# A nanobody against an AsnC/Lrp ligand-binding domain

The surface covered by this nanobody (VHH) was one face of a helix, the short loop after it and the exposed edge of a neighbouring strand. The target was an AsnC/Lrp ligand-binding domain-containing transcription regulator from unclassified Nitrososphaerota, and the sequence used may be a single domain of it.

Target sequence: MPTAFVLIKCEEGEEPRIMRKLAGTDWVREVKPTVGHYDLLTKVASPSVEQLNEVIEEIHGHDKVRSTQVLLKMNEITEAA

Starting nanobody: EVQLLESGGGLVQAGDSLRLSCAASGRTFSIRLSGWFRQAPGKEREFVAAISFLGKRTYYADSVKGRFTISRDNAKNTVYLQMNSLKPEDTAIYYCAAALIYDKDAITDPDGYDYWGQGTQVTVSS

Folding the sequences together gives this model.
């Protein structure tokens, strides 16, 4: 199952609200607070790479999300052949 | 790593159209934002346009709005810049850029982009 981790920077103070919204989002498996520059780390996993990219773009589309970075595991995200 | 290769530059007359291409290779899944910048002789590199990975969001400098269109074809890992109604002021080296971080506060900032092509010259004569 295609899987990615997404680091999220939120507007200050919006983290709990964004966490609740992400918890209700398709293919978002986990949402956790982080320390350092980013505020949240999400695990996203979906049946296809196309759906994975769609949910990553949806995360960025929340108006209080300021930036996103996709983390790839040392193992590649493999496109289904 | 990501490699970017621009093509499609050339010499055209004012009022003409030109389409630039930027082919990406390598670990292209990590790219979240792609853009075009340009640099005229004696000037700073300036933002032209940017597009999100799925193409759902586009951004344009005011100087090119209505004349230029950014698009992408993910099957080819290629970003395009369609430049219509070209003016002599559009003369510059055009650079393709890609960002691993989609930062809404740095769309127009060259420092927000991690990978750059070598540039392609566009010359618009009057």
């Amino acid at each position: 199952m295609p899987t990615a981790f997404v680091l999220i920077k939120c507007e200050e103070g919006e983290e709990p609200r964004i966490m609740r919204k992400l918890a209700g989002t398709d293919w978002v498996r986990e949402v956790k607070p982080t320390v350092g520059h980013y505020d949240l780390l999400t695990k996203v996993a979906s049946p296809s790479v196309e759906q994975l990219n769609e949910v990553i773009e949806e995360i960025h589309g929340h108006d209080k999300v300021r930036s996103t970075q996709v983390l790839l595991k040392m193992n590649e995200i493999t496109e289904a052949a | 790593e990501v490699q970017l290769l621009e093509s499609g530059g050339g010499l055209v007359q004012a009022g003409d159209s030109l389409r630039l291409s930027c082919a990406a290779s390598g670990r292209t899944f990590s790219i979240r934002l792609s853009g075009w910048f340009r640099q005229a002789p004696g000037k700073e590199r300036e933002f032209v346009a940017a597009i999100s990975f799925l193409g759902k969001r586009t951004y344009y400098a005011d100087s090119v709005k209505g004349r230029f269109t950014i698009s992408r074809d993910n099957a080819k890992n290629t970003v395009y810049l369609q430049m219509n109604s070209l003016k002599p002021e559009d003369t510059a080296i055009y650079y393709c850029a890609a960002a691993l971080i989609y930062d809404k506060d740095a769309i127009t900032d060259p420092d927000g982009y991690d990978y750059w092509g070598q540039g392609t010259q566009v010359t618009v004569s009057s």

Every structure below, and every gain, loss or tie in affinity, was estimated by computation rather than measured. Residues are numbered sequentially along each chain, not by an antibody scheme. Target residues are labelled as such, and all others belong to the binder. Each step was made on the parent sequence, the best design up to that point, and compared with it.

## The strand edge and the end of the helix

Step 1 was K104R in CDR3. K104 hydrogen-bonded to the backbone of target H60, H62 and V65, packed against target H60, V65 and R66, and paired its own backbone with that of target R66. The K104R variant was predicted to lose affinity and was dropped. Arginine kept the hydrogen bonds but packed only against target R66. Its broad, flat guanidinium probably fitted the end of the helix less well than lysine's compact amine.

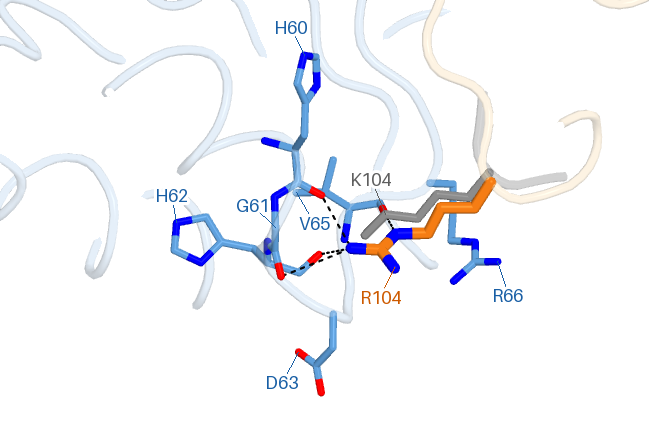
K104R beside target H60, H62, V65 and R66, with the old side chain in gray, the new one in orange and target residues in blue. Throughout, dashed lines are the polar contacts of just the one model drawn; the text counts only contacts that most of the models share.

Step 2 was R57K/I101M. In CDR2, R57 formed a salt bridge with target E57, while I101 in CDR3 rested on target Q69. Set against the parent sequence, the variant's predicted affinity came out even, and neither edit was kept. K57 made no lasting contact, and M101 shifted to target Y38 and S67. Either the salt bridge was worth little or the two edits offset each other.

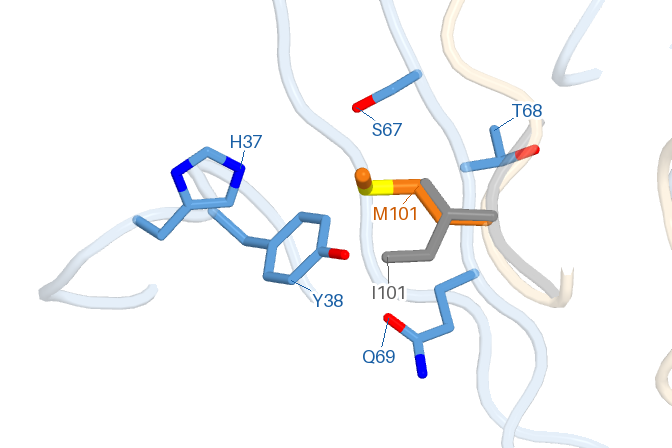
I101M with target Y38, S67 and Q69.

Step 3, R57Y, replaced the same salt-bridging arginine on its own. Modelled against the target, the variant showed a gain in affinity and became the parent sequence. Y57 lay against target E57 and G61. K56 traded its salt bridge with target E54 for a backbone hydrogen bond to target E57, and K104 lost its packing on target H60. Glycine leaves a flat patch on a helix, and covering it with a ring may have been worth more than exposed ion pairs.

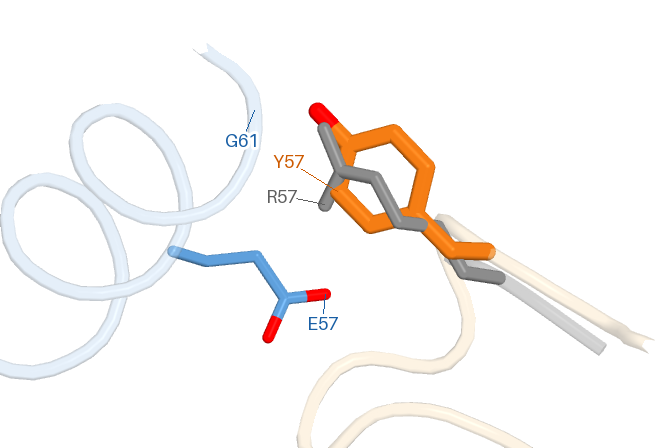
R57Y with target E57 and G61.

Step 4 was I101F/D105S. I101 touched target Q69, and D105 formed a salt bridge with target R66. Relative to the parent sequence, the pair made the predicted interaction much weaker and was discarded. F101 still touched target Q69, but S105 had no steady partner. Losing the salt bridge was a plausible cause, although the bulkier ring at 101 could also have contributed.

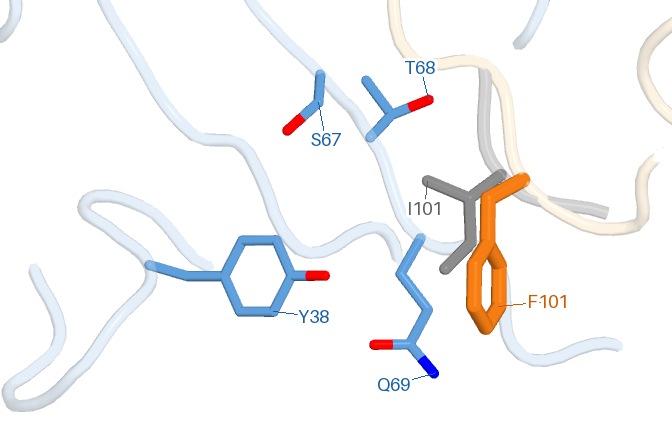
I101F with target Y38, S67, T68 and Q69.

## The helix–strand groove and its flanks

Step 5 was F29S/R32Y in CDR1. In the parent sequence, F29 packed against target L72, while R32 hydrogen-bonded to target N53 and lay against target H60 and V70. The computed verdict on binding was a large improvement, and both edits were carried forward. Y32 packed against target I56, V70 and K73 and hydrogen-bonded to that lysine, as did the backbone of S29. F53 gained packing on target I56, E57 and H60. An aromatic ring likely suited the nonpolar patch between helix and strand, though this step could not separate the two edits.

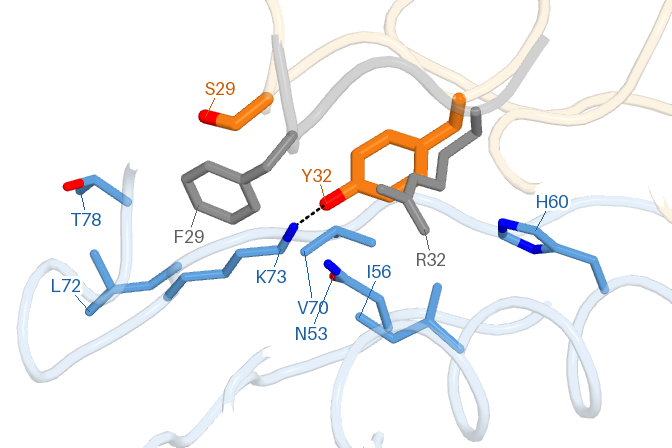
F29S/R32Y with target N53, I56, H60, V70, L72 and K73.

Step 6 was K104L, at the lysine that reached the backbone of target H60, H62 and V65. With K104L, the binder was predicted to hold the target less firmly, and the lysine stayed. Leucine kept the backbone pairing and packing with target R66 but had no side-chain donor for the other hydrogen bonds, and D105 lost its packing on target R66. Removing a positive charge near that arginine apparently did not make up for the lost polar contacts.

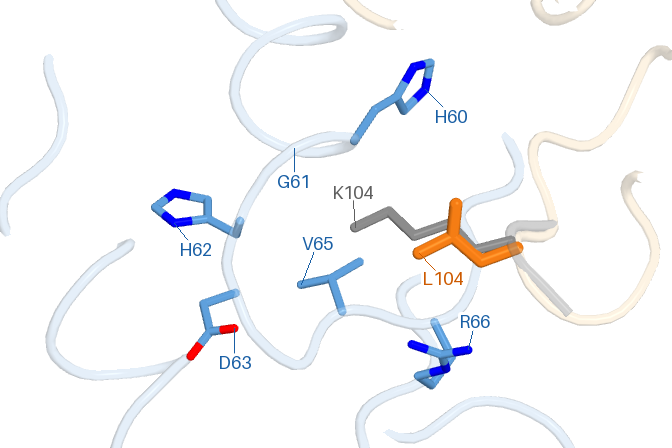
K104L with target H60, H62, V65 and R66.

Step 7 was G55W in CDR2, where the glycine backbone hydrogen-bonded to target E57. The variant lost a great deal of predicted affinity and was set aside. W55 kept that bond and added no contact, while K56 regained its salt bridge with target E54. The contacts did not explain the loss. One possibility is that this turn needed a backbone shape that glycine adopts most easily.

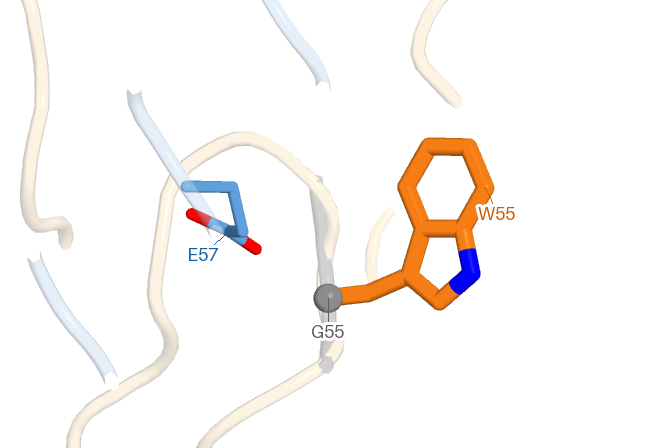
G55W with target E57.

Step 8 applied K104R to the updated parent sequence, in which K104 still bonded to the backbone of target H60, H62 and V65. The variant's computed affinity came out behind, and the edit was not kept. Arginine reached the backbone of target D63 in place of V65, D105 lost its packing on target R66, and Y32 gained a contact with target H60. Taken with the leucine result, this suggested that the site needed both a donor and lysine's geometry.

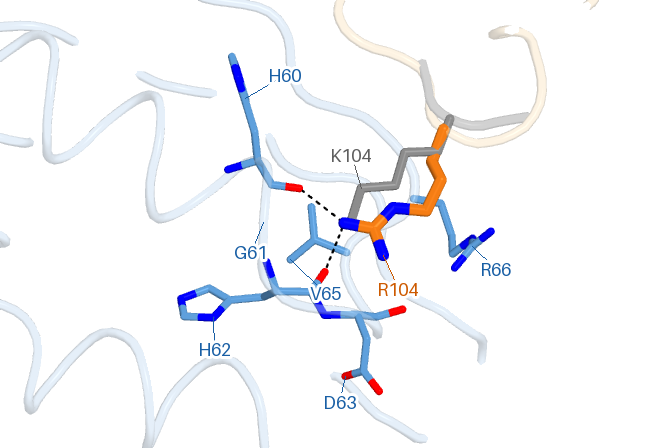
K104R with target H60, H62, D63, V65 and R66.

Step 9 was Y32A/I101R. Y32 sat against target I56, V70 and K73, and I101 against target Q69. In the model, the variant showed a loss in affinity and was rejected. A32 only grazed target H60, R101 merely brushed target Y38, T68 and Q69, and F53 lost its packing on target I56, E57 and H60. Emptying the groove probably hurt, but the arginine's share was unknown.

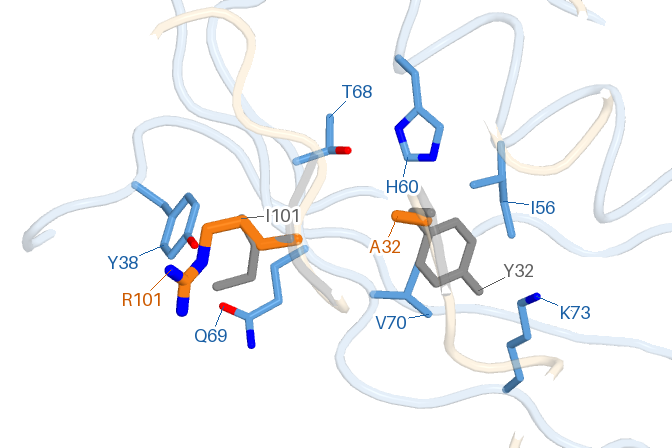
Y32A/I101R with target Y38, I56, H60, Q69, V70 and K73.

## The strand and the face of the helix

Step 10 was D103T, at a CDR3 aspartate that lay against target S67. The edit made the modelled interaction far weaker than that of the parent sequence and was dropped. T103 kept the contact and added a hydrogen bond to target S67, yet K104 and D105 both lost packing on target R66. The aspartate may have shaped the loop, or supplied useful negative charge near that arginine.

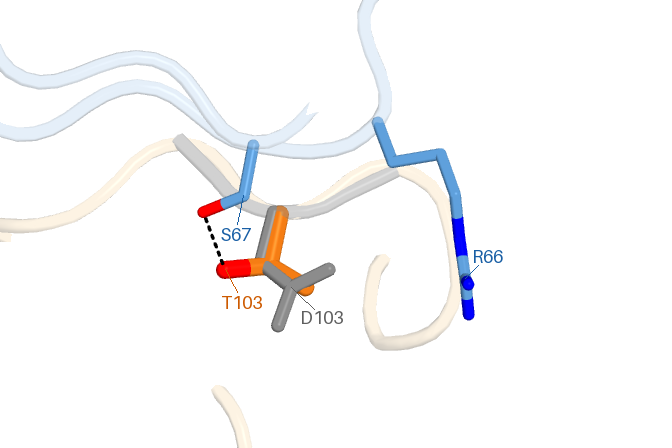
D103T with target R66 and S67.

Step 11 was F53Y/L54V. F53 packed against target N53, I56, E57 and H60, and L54 against target N53, E54 and E57. The prediction was that binding worsened, so neither edit was retained. V54 kept the leucine's partners. Y53 made a backbone hydrogen bond to target E57 but packed only on target N53, and D105 lost packing on target R66. The added hydroxyl may have displaced the ring, although the shorter valine could not be excluded as a cause.

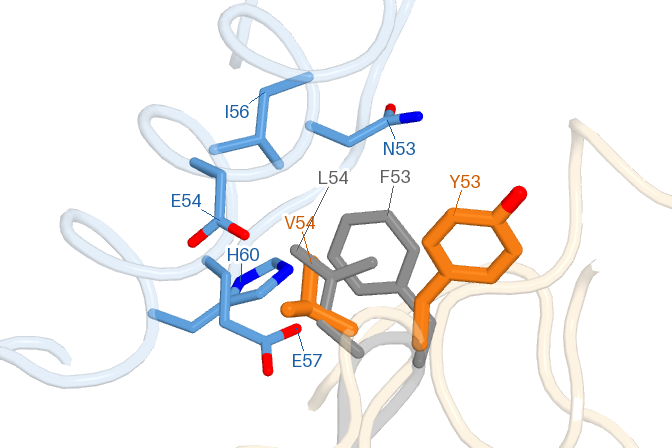
F53Y/L54V with target N53, E54, I56, E57 and H60.

Step 12 was Y32K, replacing the ring that touched target I56 and V70 and hydrogen-bonded to target K73. With lysine there, the binder was expected to hold the target much less firmly, and the tyrosine stayed. K32 touched only target V70. A flexible, charged chain was probably a poor cover for a nonpolar patch bordered by another lysine.

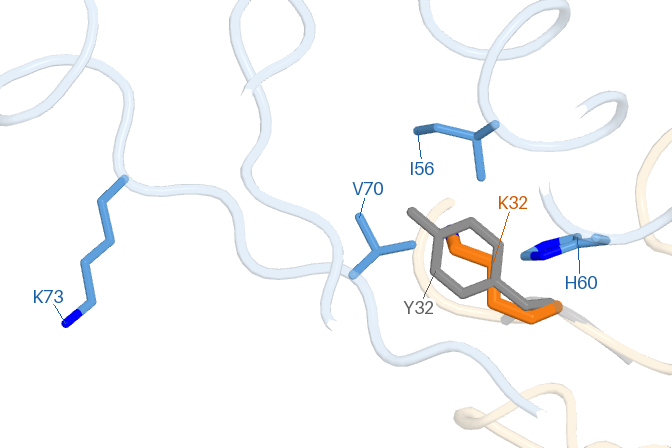
Y32K with target I56, V70 and K73.

Step 13 was Y32F/F53S, changing both rings that met target I56. Y32 also reached target V70 and K73, and F53 target N53, E57 and H60. The variant was predicted to lose affinity heavily and was discarded. F32 held on to target I56 and V70 but lost target K73, while S53 exchanged all its packing for hydrogen bonds to target E57. The missing hydroxyl, the missing ring or both could have been responsible.

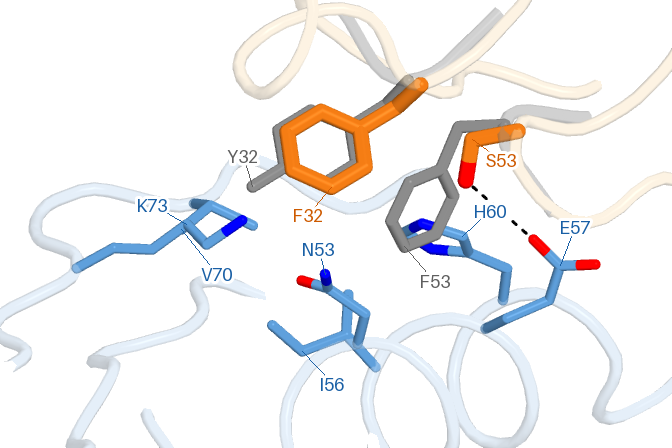
Y32F/F53S with target N53, I56, E57, H60, V70 and K73.

Step 14 was Y102N. Y102 leaned on target H60 and paired its backbone with that of target T68. The predicted affinity came out level, and the parent sequence was unchanged. N102 preserved both contacts and hydrogen-bonded to target H60, as did Y59. K104 gained packing on that histidine while F53 lost it. The backbone pairing seemed to matter more here than the ring.

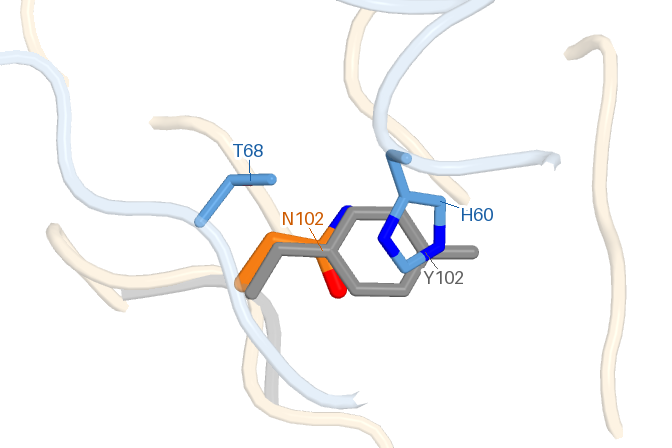
Y102N with target H60 and T68.

Step 15, Y32R, put the original arginine in place of the tyrosine that contacted target I56, V70 and K73. The variant showed a large computed loss in affinity and was not kept. R32 bonded to target N53 and touched target V70, and F53 lost its packing on target I56, E57 and H60. Because S29 was still present, this isolated the value of Y32, which appeared both to fill the groove and to help seat F53.

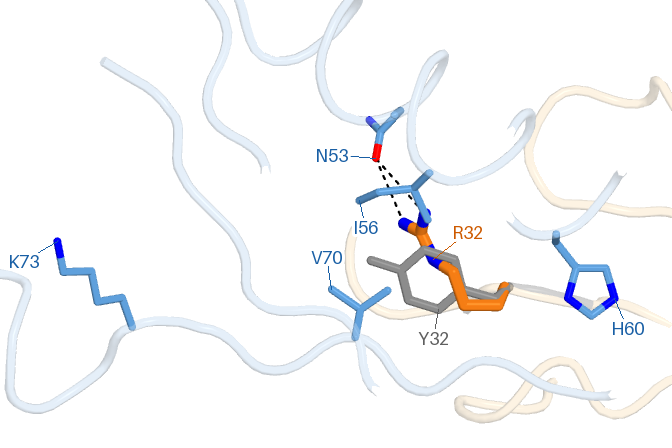
Y32R with target N53, I56, H60, V70 and K73.

## The CDR2 and CDR3 contact loops

Step 16 was Y57F/D103Y. Y57 covered target E57 and G61, and D103 touched target S67. Relative to the parent sequence, the predicted interaction was much weaker, and the pair was dropped. Both new rings kept those contacts, but K104 lost its hydrogen bond to the backbone of target V65. As with D103T, replacing the aspartate may have disturbed the neighbouring lysine, though this step alone could not assign the cause.

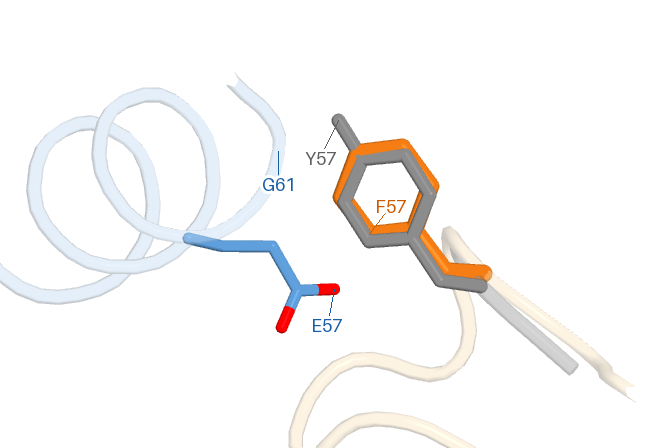
Y57F with target E57 and G61.

Step 17 was G55L/Y102W. G55 bonded through its backbone to target E57, while Y102 touched target H60 and paired with target T68. Modelled binding worsened sharply, and both edits were rejected. L55 scarcely reached target E57, and W102 kept the tyrosine's contacts. K104 lost its bond to the backbone of target H60, a residue that Y32 now touched. The result fitted a need for glycine at 55, but crowding by tryptophan was also possible.

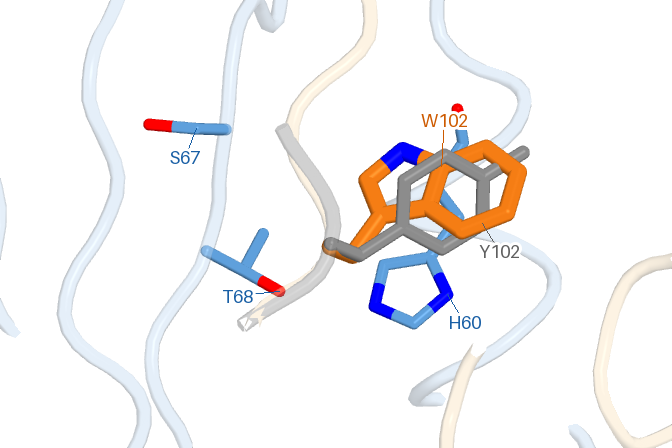
Y102W with target H60, S67 and T68.

Step 18 was Y57F alone, at the ring lying on target E57 and G61. The binder was predicted to hold the target about as firmly as before, and the tyrosine was retained. F57 made the same contacts, so the hydroxyl appeared dispensable. That pointed to D103Y as the main source of the loss in step 16.

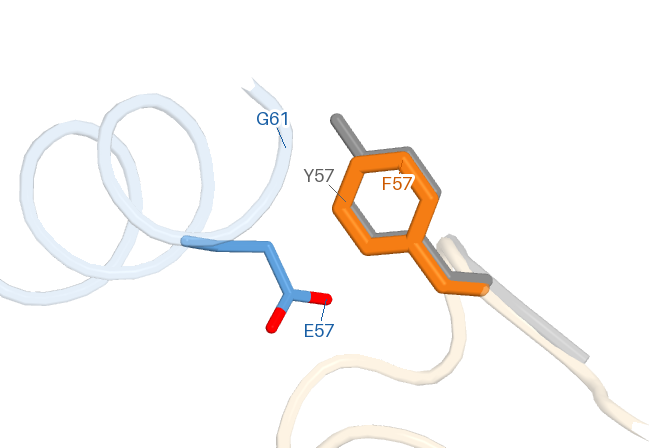
Y57F with target E57 and G61.

Step 19 was L54K. L54 packed against target N53, E54 and E57, with a backbone hydrogen bond to the last. The variant lost predicted affinity and was not adopted. K54 kept these contacts and added salt bridges to target E50 and E54, so the contacts alone did not account for the loss. Exposed ion pairs may have repaid too little for giving up leucine's nonpolar bulk.

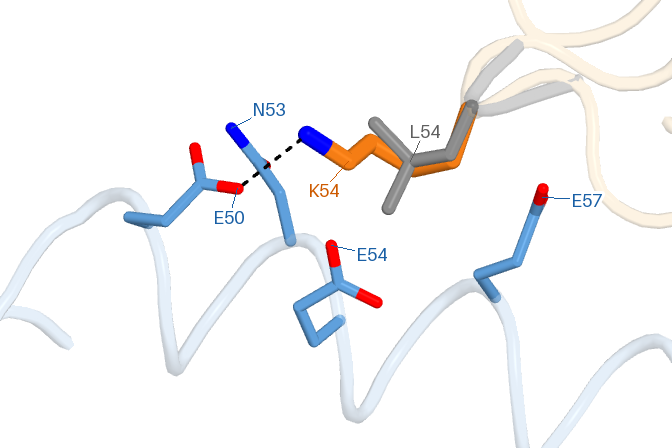
L54K with target E50, N53, E54 and E57.

## The interface as a whole

The best design overall was the one from step 5, carrying F29S/R32Y/R57Y. It was predicted to bind far better than the starting nanobody, and its interface was modelled with confidence.

Final nanobody: EVQLLESGGGLVQAGDSLRLSCAASGRTSSIYLSGWFRQAPGKEREFVAAISFLGKYTYYADSVKGRFTISRDNAKNTVYLQMNSLKPEDTAIYYCAAALIYDKDAITDPDGYDYWGQGTQVTVSS

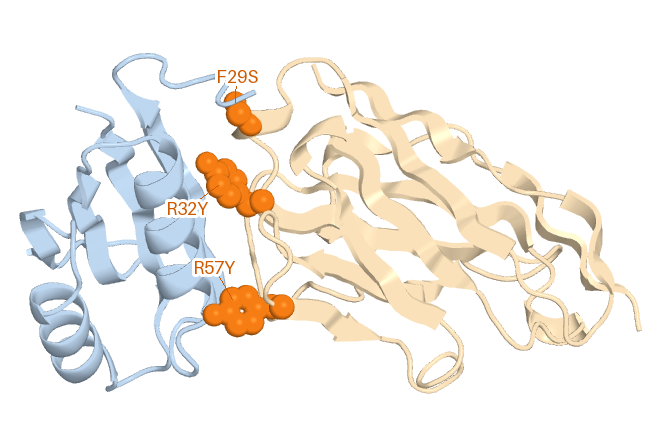
The final complex, with the target in pale blue, the binder in pale orange and the side chains changed from the start as orange spheres.

The predictions favored aromatic cover on the helix and in the groove beside it. That meant tyrosine at 32 against target I56, V70 and K73, and tyrosine or phenylalanine at 57 over target G61. F53 and L54 were best left in place along the helix, although F53 was only changed alongside other edits. S29 accompanied the largest gain but was never tested alone.

On the strand side, the predictions favored lysine at 104 for the target backbone at the end of the helix, aspartate at 103 and probably aspartate at 105, opposite target R66. Position 102 accepted asparagine with its backbone pairing intact, and no replacement at 101 showed a benefit. The changes to avoid were positive side chains at 32 or 54, bulk in place of G55, and arginine or leucine at 104. An extra hydrogen bond or salt bridge was not in itself a sign of better predicted binding.